Student: The target is a Helicobacter protein containing a dihydroneopterin aldolase/epimerase domain, and the binder is a 74-residue minibinder.

Target sequence: MPQSYEIVLENLSTQVIIGTLPSERERAQRVRIEAYICYERDGEAFLDYAQVRESIITHLQQARYYLLEEACDGVVAMLCARFPLITKLTLTLKKPDIFQDCCVGIRKSYP

Starting binder: GELRRRLAAKFQRFEDEFARLEGRASAEELRAFKERLSRSLRESADEFARVSYEEFKPVRLYRRVRRAIREAEQ

Predicted starting complex, target first:
Amino acid sequence: MPQSYEIVLENLSTQVIIGTLPSERERAQRVRIEAYICYERDGEAFLDYAQVRESIITHLQQARYYLLEEACDGVVAMLCARFPLITKLTLTLKKPDIFQDCCVGIRKSYP
Amino acid sequence: GELRRRLAAKFQRFEDEFARLEGRASAEELRAFKERLSRSLRESADEFARVSYEEFKPVRLYRRVRRAIREAEQ
Repeated sequence: MPQSYEIVLENLSTQVIIGTLPSERERAQRVRIEAYICYERDGEAFLDYAQVRESIITHLQQARYYLLEEACDGVVAMLCARFPLITKLTLTLKKPDIFQDCCVGIRKSYP
Repeated sequence: GELRRRLAAKFQRFEDEFARLEGRASAEELRAFKERLSRSLRESADEFARVSYEEFKPVRLYRRVRRAIREAEQ
């Protein structure tokens, strides 16, 4: 019988080019990442959380997205294709440094 | 676009192959097919990020193959 697990990825930070403002196109900013990723074991197959982490960071650094919504869409699509064991995931991308009094972000769920 | 069509054609070949295997193939044959599909999905992952991904058939195909393997082993 298949067993289900959830990778909990919290407090991941990296510097990425993201946003529509001229300054955002020229200078990387900190992005905070949270991901909760459900998967089912398939024999000896498992979901390697180190590879998931690295894939998210690399993708965001290379893609240079304009909108957080686009970044969420792209990361979710990339993860689901790269790691097809994923059955459900919730991704949150935040820009913690753009407002003095709050941390704003976008959350996307799959499916 | 052109990328979306190329990906669709690539994975339609997997769909067609699975249609021939479903209900006939051994669990071993289905596992080999699953590994080929999985490799192709990994290779295309960044391209999926560039197209409208939601409800993309190749990921659903992978899940159908997993189910078929479990059924073949019962």

Where do they meet?

Tutor: The binder's second and third helices lie against the target's helical stretch from Asp73 to Arg82, the loop carrying Pro84, and a charged patch at Glu40 to Asp42. All structures and binding changes here come from computation, not laboratory measurement. Each trial is compared with the parent, the best design so far.

Student: Could phenylalanine 48 to lysine give the binder a tighter predicted hold?

Tutor: No, a much looser one. Phe48, in the second helix, rests on target Ala81, whereas the lysine variant has no reliable pose. A charge probably suits that small nonpolar surface poorly.

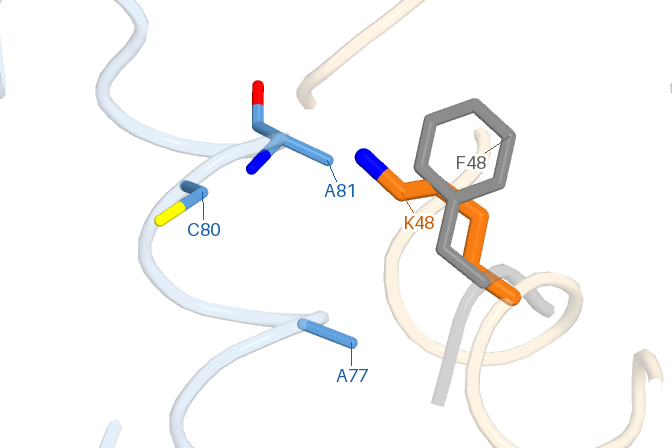
Phenylalanine 48 to lysine, overlaid on the parent's pose near target Ala77, Cys80 and Ala81, with the old side chain gray, the new orange and target residues blue. Dashes in these pictures mark polar contacts in a single prediction; the text follows the consensus of the predictions, so the two can differ.

Student: True or false: leucine 41 to phenylalanine with arginine 63 to lysine changes predicted binding very little.

Tutor: False; it deteriorates sharply. In the parent, second-helix Leu41 lies against target Pro84, and third-helix Arg63 hydrogen bonds to target Tyr110 and the Ile86 backbone. The variant finds no dependable placement, and either substitution could be responsible.

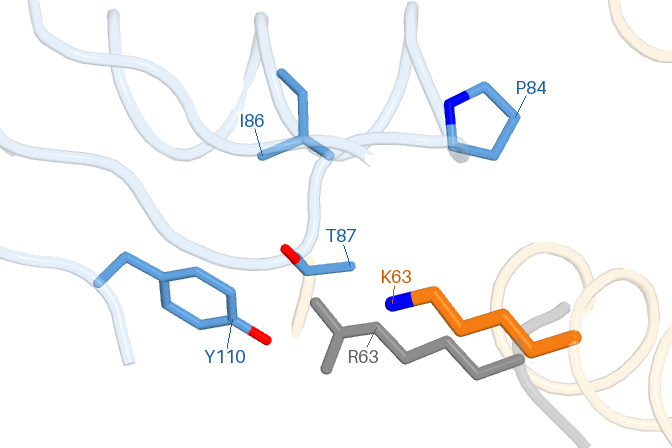
Arginine 63 to lysine, with target Pro84, Ile86, Thr87 and Tyr110.

Student: Would leucine 41 to isoleucine with arginine 63 to isoleucine likely compromise the hold?

Tutor: Yes, severely, by prediction, leaving the pose uncertain. Isoleucine cannot make the side-chain hydrogen bonds of Arg63, but the binder's contact with target Pro84 is altered too, so the cause is ambiguous.

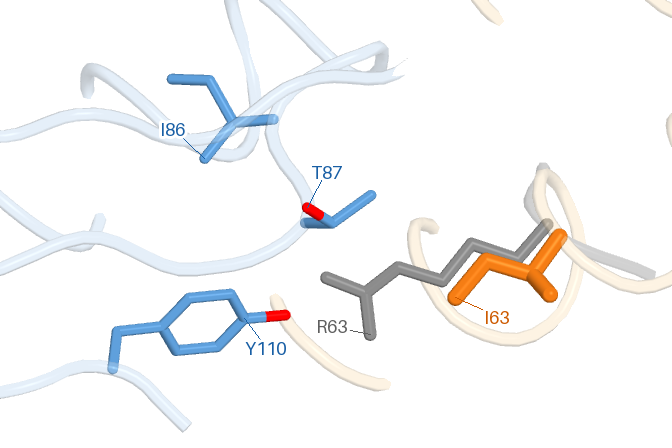
Arginine 63 to isoleucine, overlaid on the parent's pose near target Ile86, Thr87 and Tyr110.

Student: Would you expect leucine 41 to isoleucine alone to destabilise the complex?

Tutor: Yes, it is likely destabilised greatly, with no trustworthy pose. This substitution could therefore account for the previous loss by itself. Isoleucine is as hydrophobic as leucine but branches nearer the backbone, so shape seems to matter beside target Pro84.

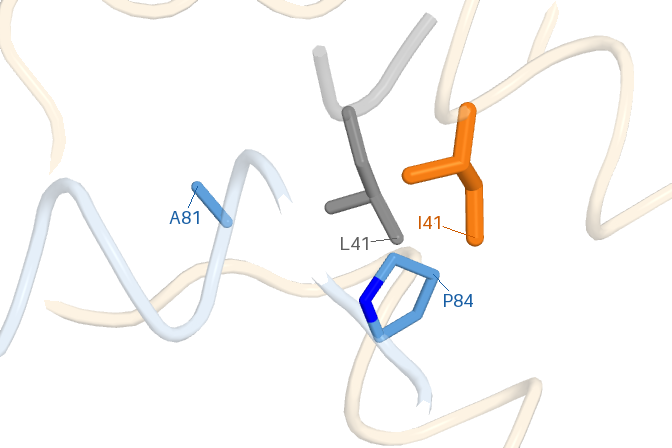
Leucine 41 to isoleucine, with target Ala81 and Pro84.

Student: Would tyrosine 62 to leucine with arginine 66 to lysine make a stronger or weaker candidate?

Tutor: Far weaker, the prediction suggests. Both sit in the third helix. Tyr62 covers target Pro84, while Arg66 forms salt bridges with target Glu40 and Asp42 and hydrogen bonds to nearby backbone. Leucine loses the ring and lysine offers fewer hydrogen bonds, but the variant has no clear pose and their effects cannot be separated.

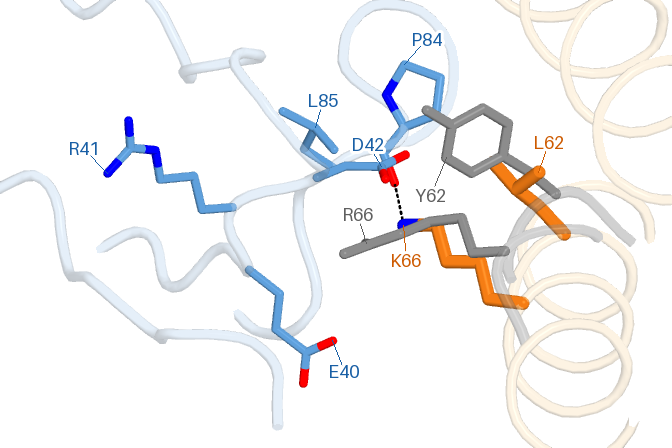
Tyrosine 62 to leucine and arginine 66 to lysine, with target Glu40, Arg41, Asp42, Pro84 and Leu85.

Student: Does arginine 42 to alanine with serine 52 to proline raise, lower or preserve predicted binding?

Tutor: It raises it greatly, and this becomes the parent. Second-helix Arg42 presses against target Arg82, whereas alanine only grazes Ala81 and Arg82, plausibly relieving repulsion between like charges. Neither serine nor proline at 52 makes lasting target contact, though proline may stiffen the start of the third helix. Neither substitution can take sole credit.

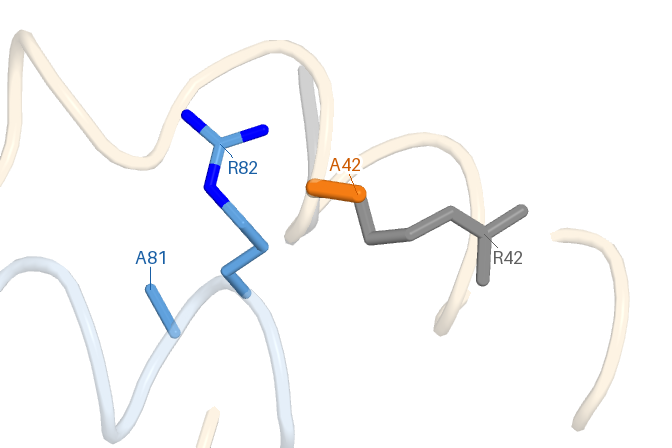
Arginine 42 to alanine, with target Ala81 and Arg82.

Student: Could aspartate 46 to glutamate with proline 58 to alanine tighten the modelled hold?

Tutor: No, it loosens drastically, and no convincing pose emerges. Second-helix Asp46 hydrogen bonds to target His59 and pairs with target Arg82; glutamate may overreach them. Pro58 has no regular target contact but could shape the third helix, so either might matter.

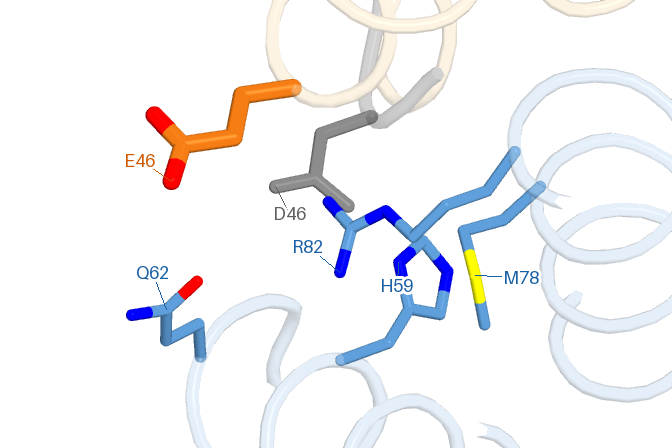
Aspartate 46 to glutamate, with target His59, Gln62, Met78 and Arg82.

Student: True or false: arginine 63 to histidine changes predicted binding very little.

Tutor: True, so the parent stays. Histidine keeps the hydrogen bond to the target's Ile86 backbone and adds one to the Pro84 backbone. A long, charged side chain appears unnecessary here.

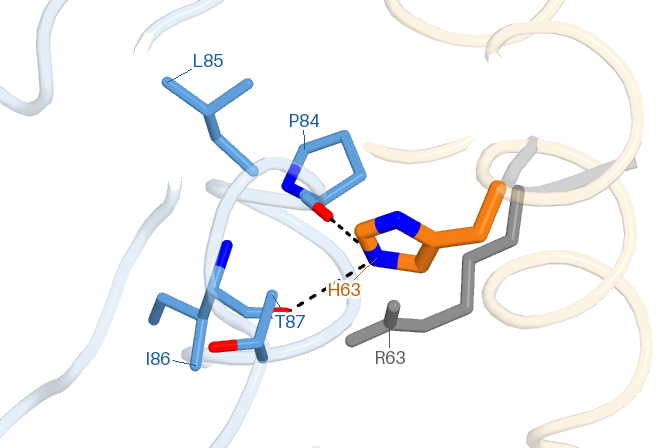
Arginine 63 to histidine, with target Pro84, Leu85, Ile86 and Thr87.

Student: Would alanine 49 to glutamine with arginine 66 to tyrosine likely compromise the hold?

Tutor: Yes, heavily, in the prediction, and the binder sits differently. Second-helix Ala49 fits against target Gly74, but Gln49 bonds to target Glu26 instead. Tyr66 abandons the target's Glu40 patch for Leu67, Glu70 and Asp73. Crowding at Gly74 or the lost salt bridge could explain the move.

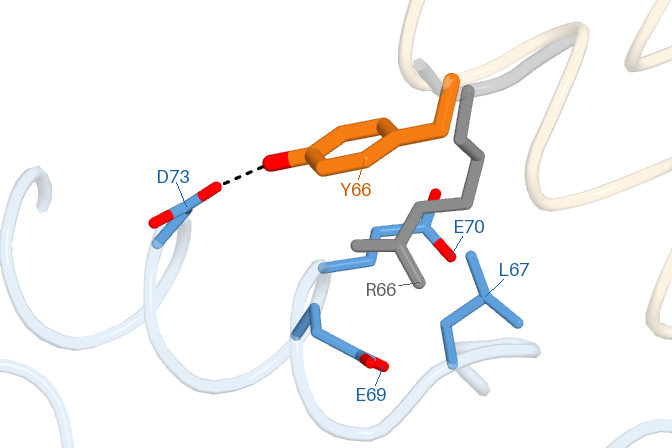
Arginine 66 to tyrosine, with the old binder overlaid on the new pose near target Leu67, Glu69, Glu70 and Asp73.

Student: Would you expect serine 38 to lysine with tyrosine 62 to phenylalanine to destabilise the complex?

Tutor: No, predicted stability stays about the same, and the parent is kept. Either residue at 38, in the second helix, just brushes target Pro84. Phe62 loses tyrosine's hydrogen bond to target Asp42 but still covers Pro84 and Leu85, suggesting the ring matters more than the hydroxyl.

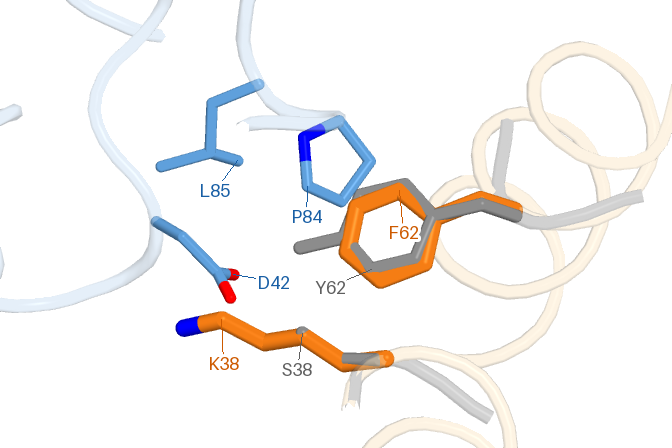
Serine 38 to lysine and tyrosine 62 to phenylalanine, with target Asp42, Pro84 and Leu85.

Student: Would leucine 41 to tryptophan make a stronger or weaker candidate?

Tutor: Much weaker, by prediction. Leucine's contact with target Pro84 gives way to an unresolved pose. The double ring is probably too bulky for that space.

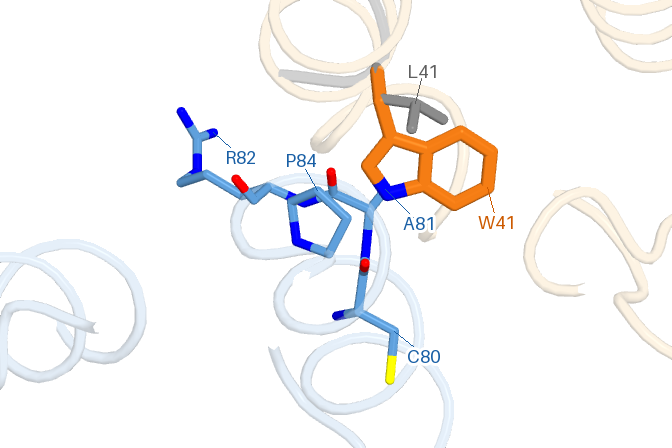
Leucine 41 to tryptophan, overlaid on the parent's pose near target Cys80, Ala81, Arg82 and Pro84.

Student: Does alanine 9 to arginine with serine 38 to lysine raise, lower or preserve predicted binding?

Tutor: It preserves it, and neither is carried forward. First-helix position 9 stays clear of the target. Lys38 now leans on target Pro84 and forms a salt bridge with target Glu44, but binder Glu35 also approaches Glu44, and that repulsion may offset the gain.

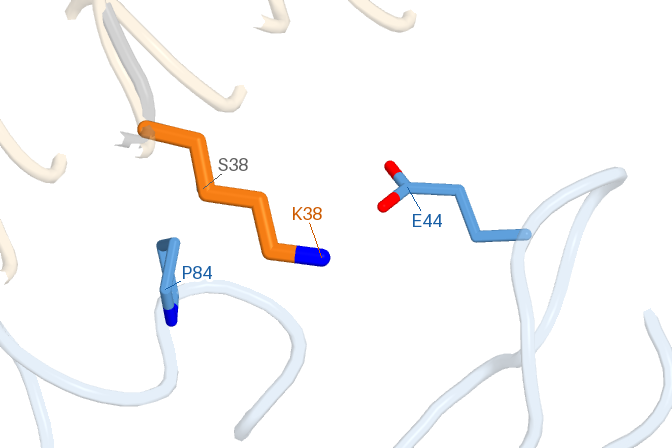
Serine 38 to lysine, with target Glu44 and Pro84.

Student: Could leucine 41 to lysine tighten the modelled hold?

Tutor: No, it is looser, though less drastically than with the other replacements here. Lysine trades packing on target Pro84 for hydrogen bonds to the Cys80 and Ala81 backbone, and the third helix's contacts shift. Its flexible chain may fit where stiffer shapes cannot, without matching leucine's nonpolar contact.

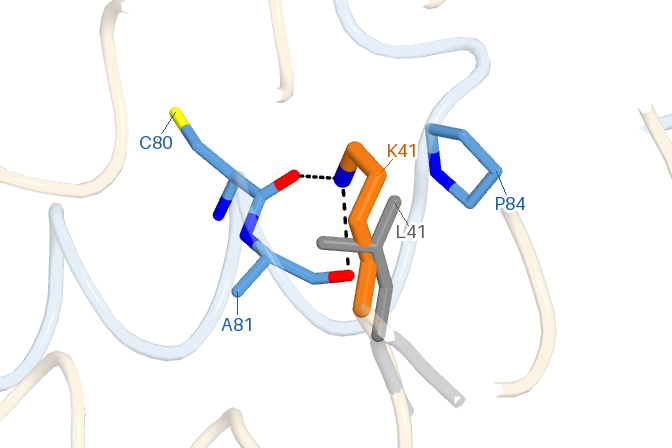
Leucine 41 to lysine, with target Cys80, Ala81 and Pro84.

Student: True or false: alanine 49 to arginine changes predicted binding very little.

Tutor: False; it falls steeply. Arginine leaves target Gly74 and lies against target His59, Ala63 and Tyr65. Glycine lets a helix approach closely, probably leaving room only for a small partner, which also fits the trial containing Gln49.

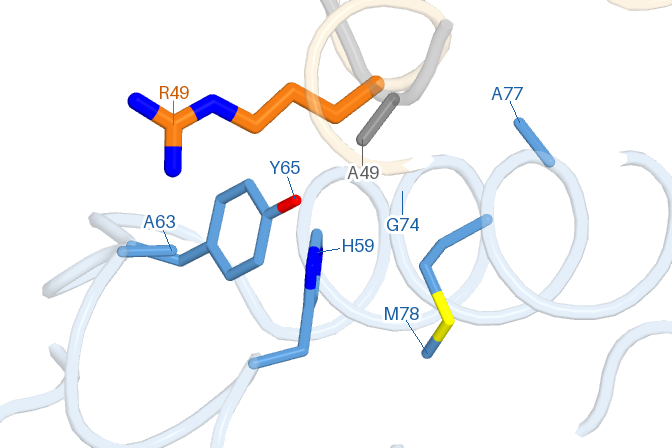
Alanine 49 to arginine, with target His59, Ala63, Tyr65, Gly74, Ala77 and Met78.

Student: Would phenylalanine 48 to arginine likely compromise the hold?

Tutor: Yes, the predicted loss is large. As with lysine, no credible pose remains, reinforcing the inference that target Ala81 favors a nonpolar cover over a positive charge.

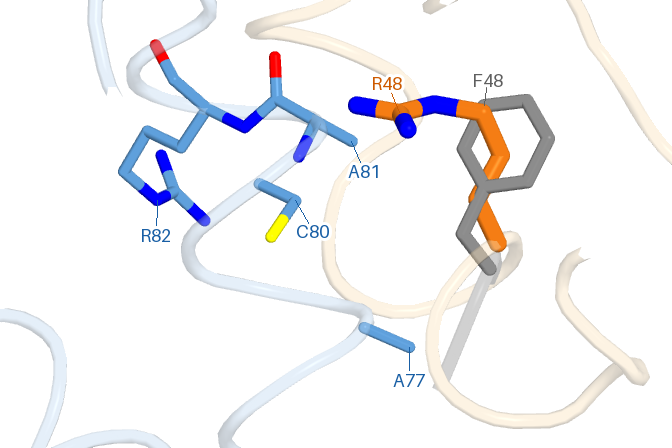
Phenylalanine 48 to arginine, overlaid on the parent's pose near target Ala77, Cys80, Ala81 and Arg82.

Student: Would you expect glutamate 55 to alanine to destabilise the complex?

Tutor: No, it is likely stabilised greatly, and this becomes the parent. Third-helix Glu55 has no persistent target contact, whereas alanine settles on target Ala77. Binder Pro52 now meets target Asp73 and binder Val59 meets target Cys80, although Arg63 loses its backbone hydrogen bond. Similar contacts appear in the Lys41 variant with glutamate still present, so the benefit may come from having a small, uncharged group against Ala77.

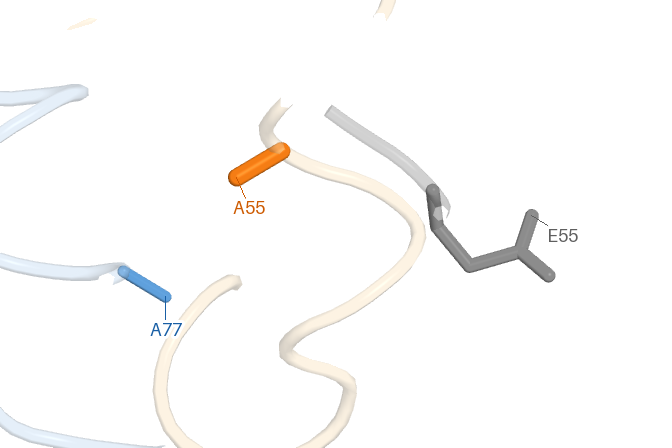
Glutamate 55 to alanine, with the old binder overlaid on the new pose near target Ala77.

Student: Would arginine 66 to leucine make a stronger or weaker candidate?

Tutor: Neither; it is predicted to be equivalent, so arginine stays. Leucine gives up the hydrogen bond to the target's Arg41 backbone and only skims Asp42 and Leu85. Binder Arg31 and Arg70 gain salt bridges with target Asp42 and Glu40 respectively, perhaps compensating.

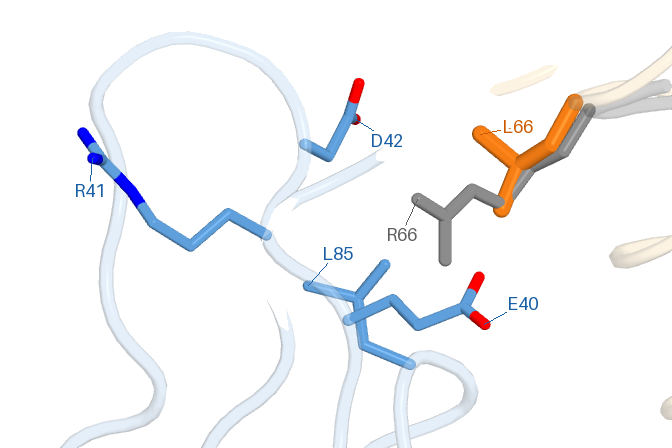
Arginine 66 to leucine, with target Glu40, Arg41, Asp42 and Leu85.

Student: Does proline 52 to tyrosine raise, lower or preserve predicted binding?

Tutor: It lowers it greatly. Pro52 nestles against target Asp73, while the tyrosine variant cannot be placed with confidence. Since serine also allows a pose, bulk is a plausible culprit.

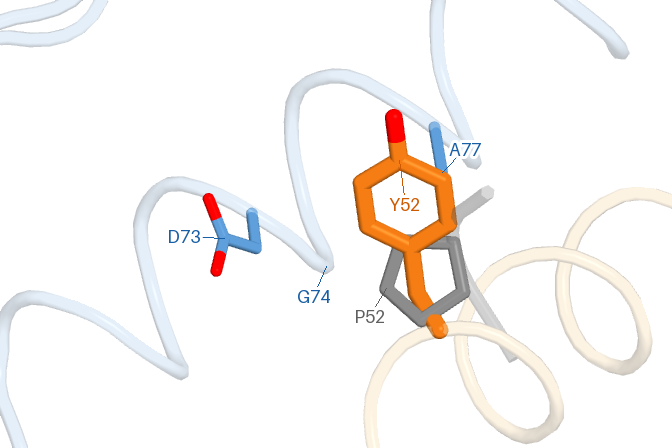
Proline 52 to tyrosine, with target Asp73, Gly74 and Ala77.

Student: Which design comes out best?

Tutor: The one carrying arginine 42 to alanine, serine 52 to proline and glutamate 55 to alanine. Its interface is confidently modelled, and its predicted binding is far better than the starting design's.

Final binder: GELRRRLAAKFQRFEDEFARLEGRASAEELRAFKERLSRSLAESADEFARVPYEAFKPVRLYRRVRRAIREAEQ

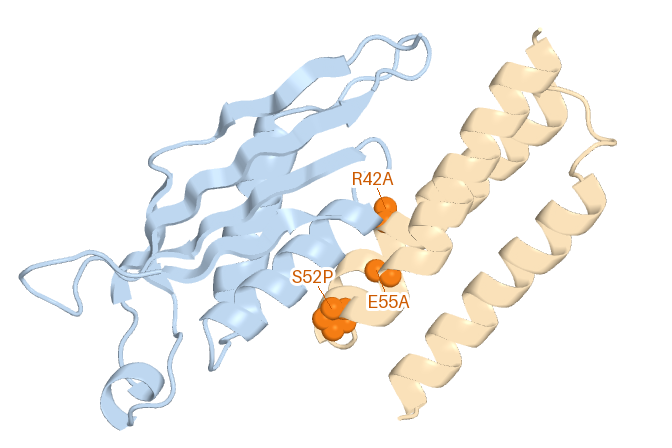
The final complex, with the target pale blue, the binder pale orange and side chains that differ from the start as orange spheres.

Student: What does this target want from a binder?

Tutor: The predictions favor a close, largely nonpolar fit. That means small binder residues against the target's helix: Ala49 on Gly74, Ala55 on Ala77, Ala45 by Met78 and Ala81, and Pro52 by Asp73. Larger hydrophobic groups complete it, with Phe48 on Ala81, leucine specifically at 41, and an aromatic ring at 62 over Pro84.

Among polar contacts, they favor keeping binder Asp46 by target His59 and Arg82, and basic residues near target Glu40 and Asp42, while positions 38, 63 and 66 tolerate some change. They disfavor bulk at 41, 49 and 52, positive charge at 41 and 48, glutamate at 55 and, less certainly, an arginine at 42 facing the target's Arg82.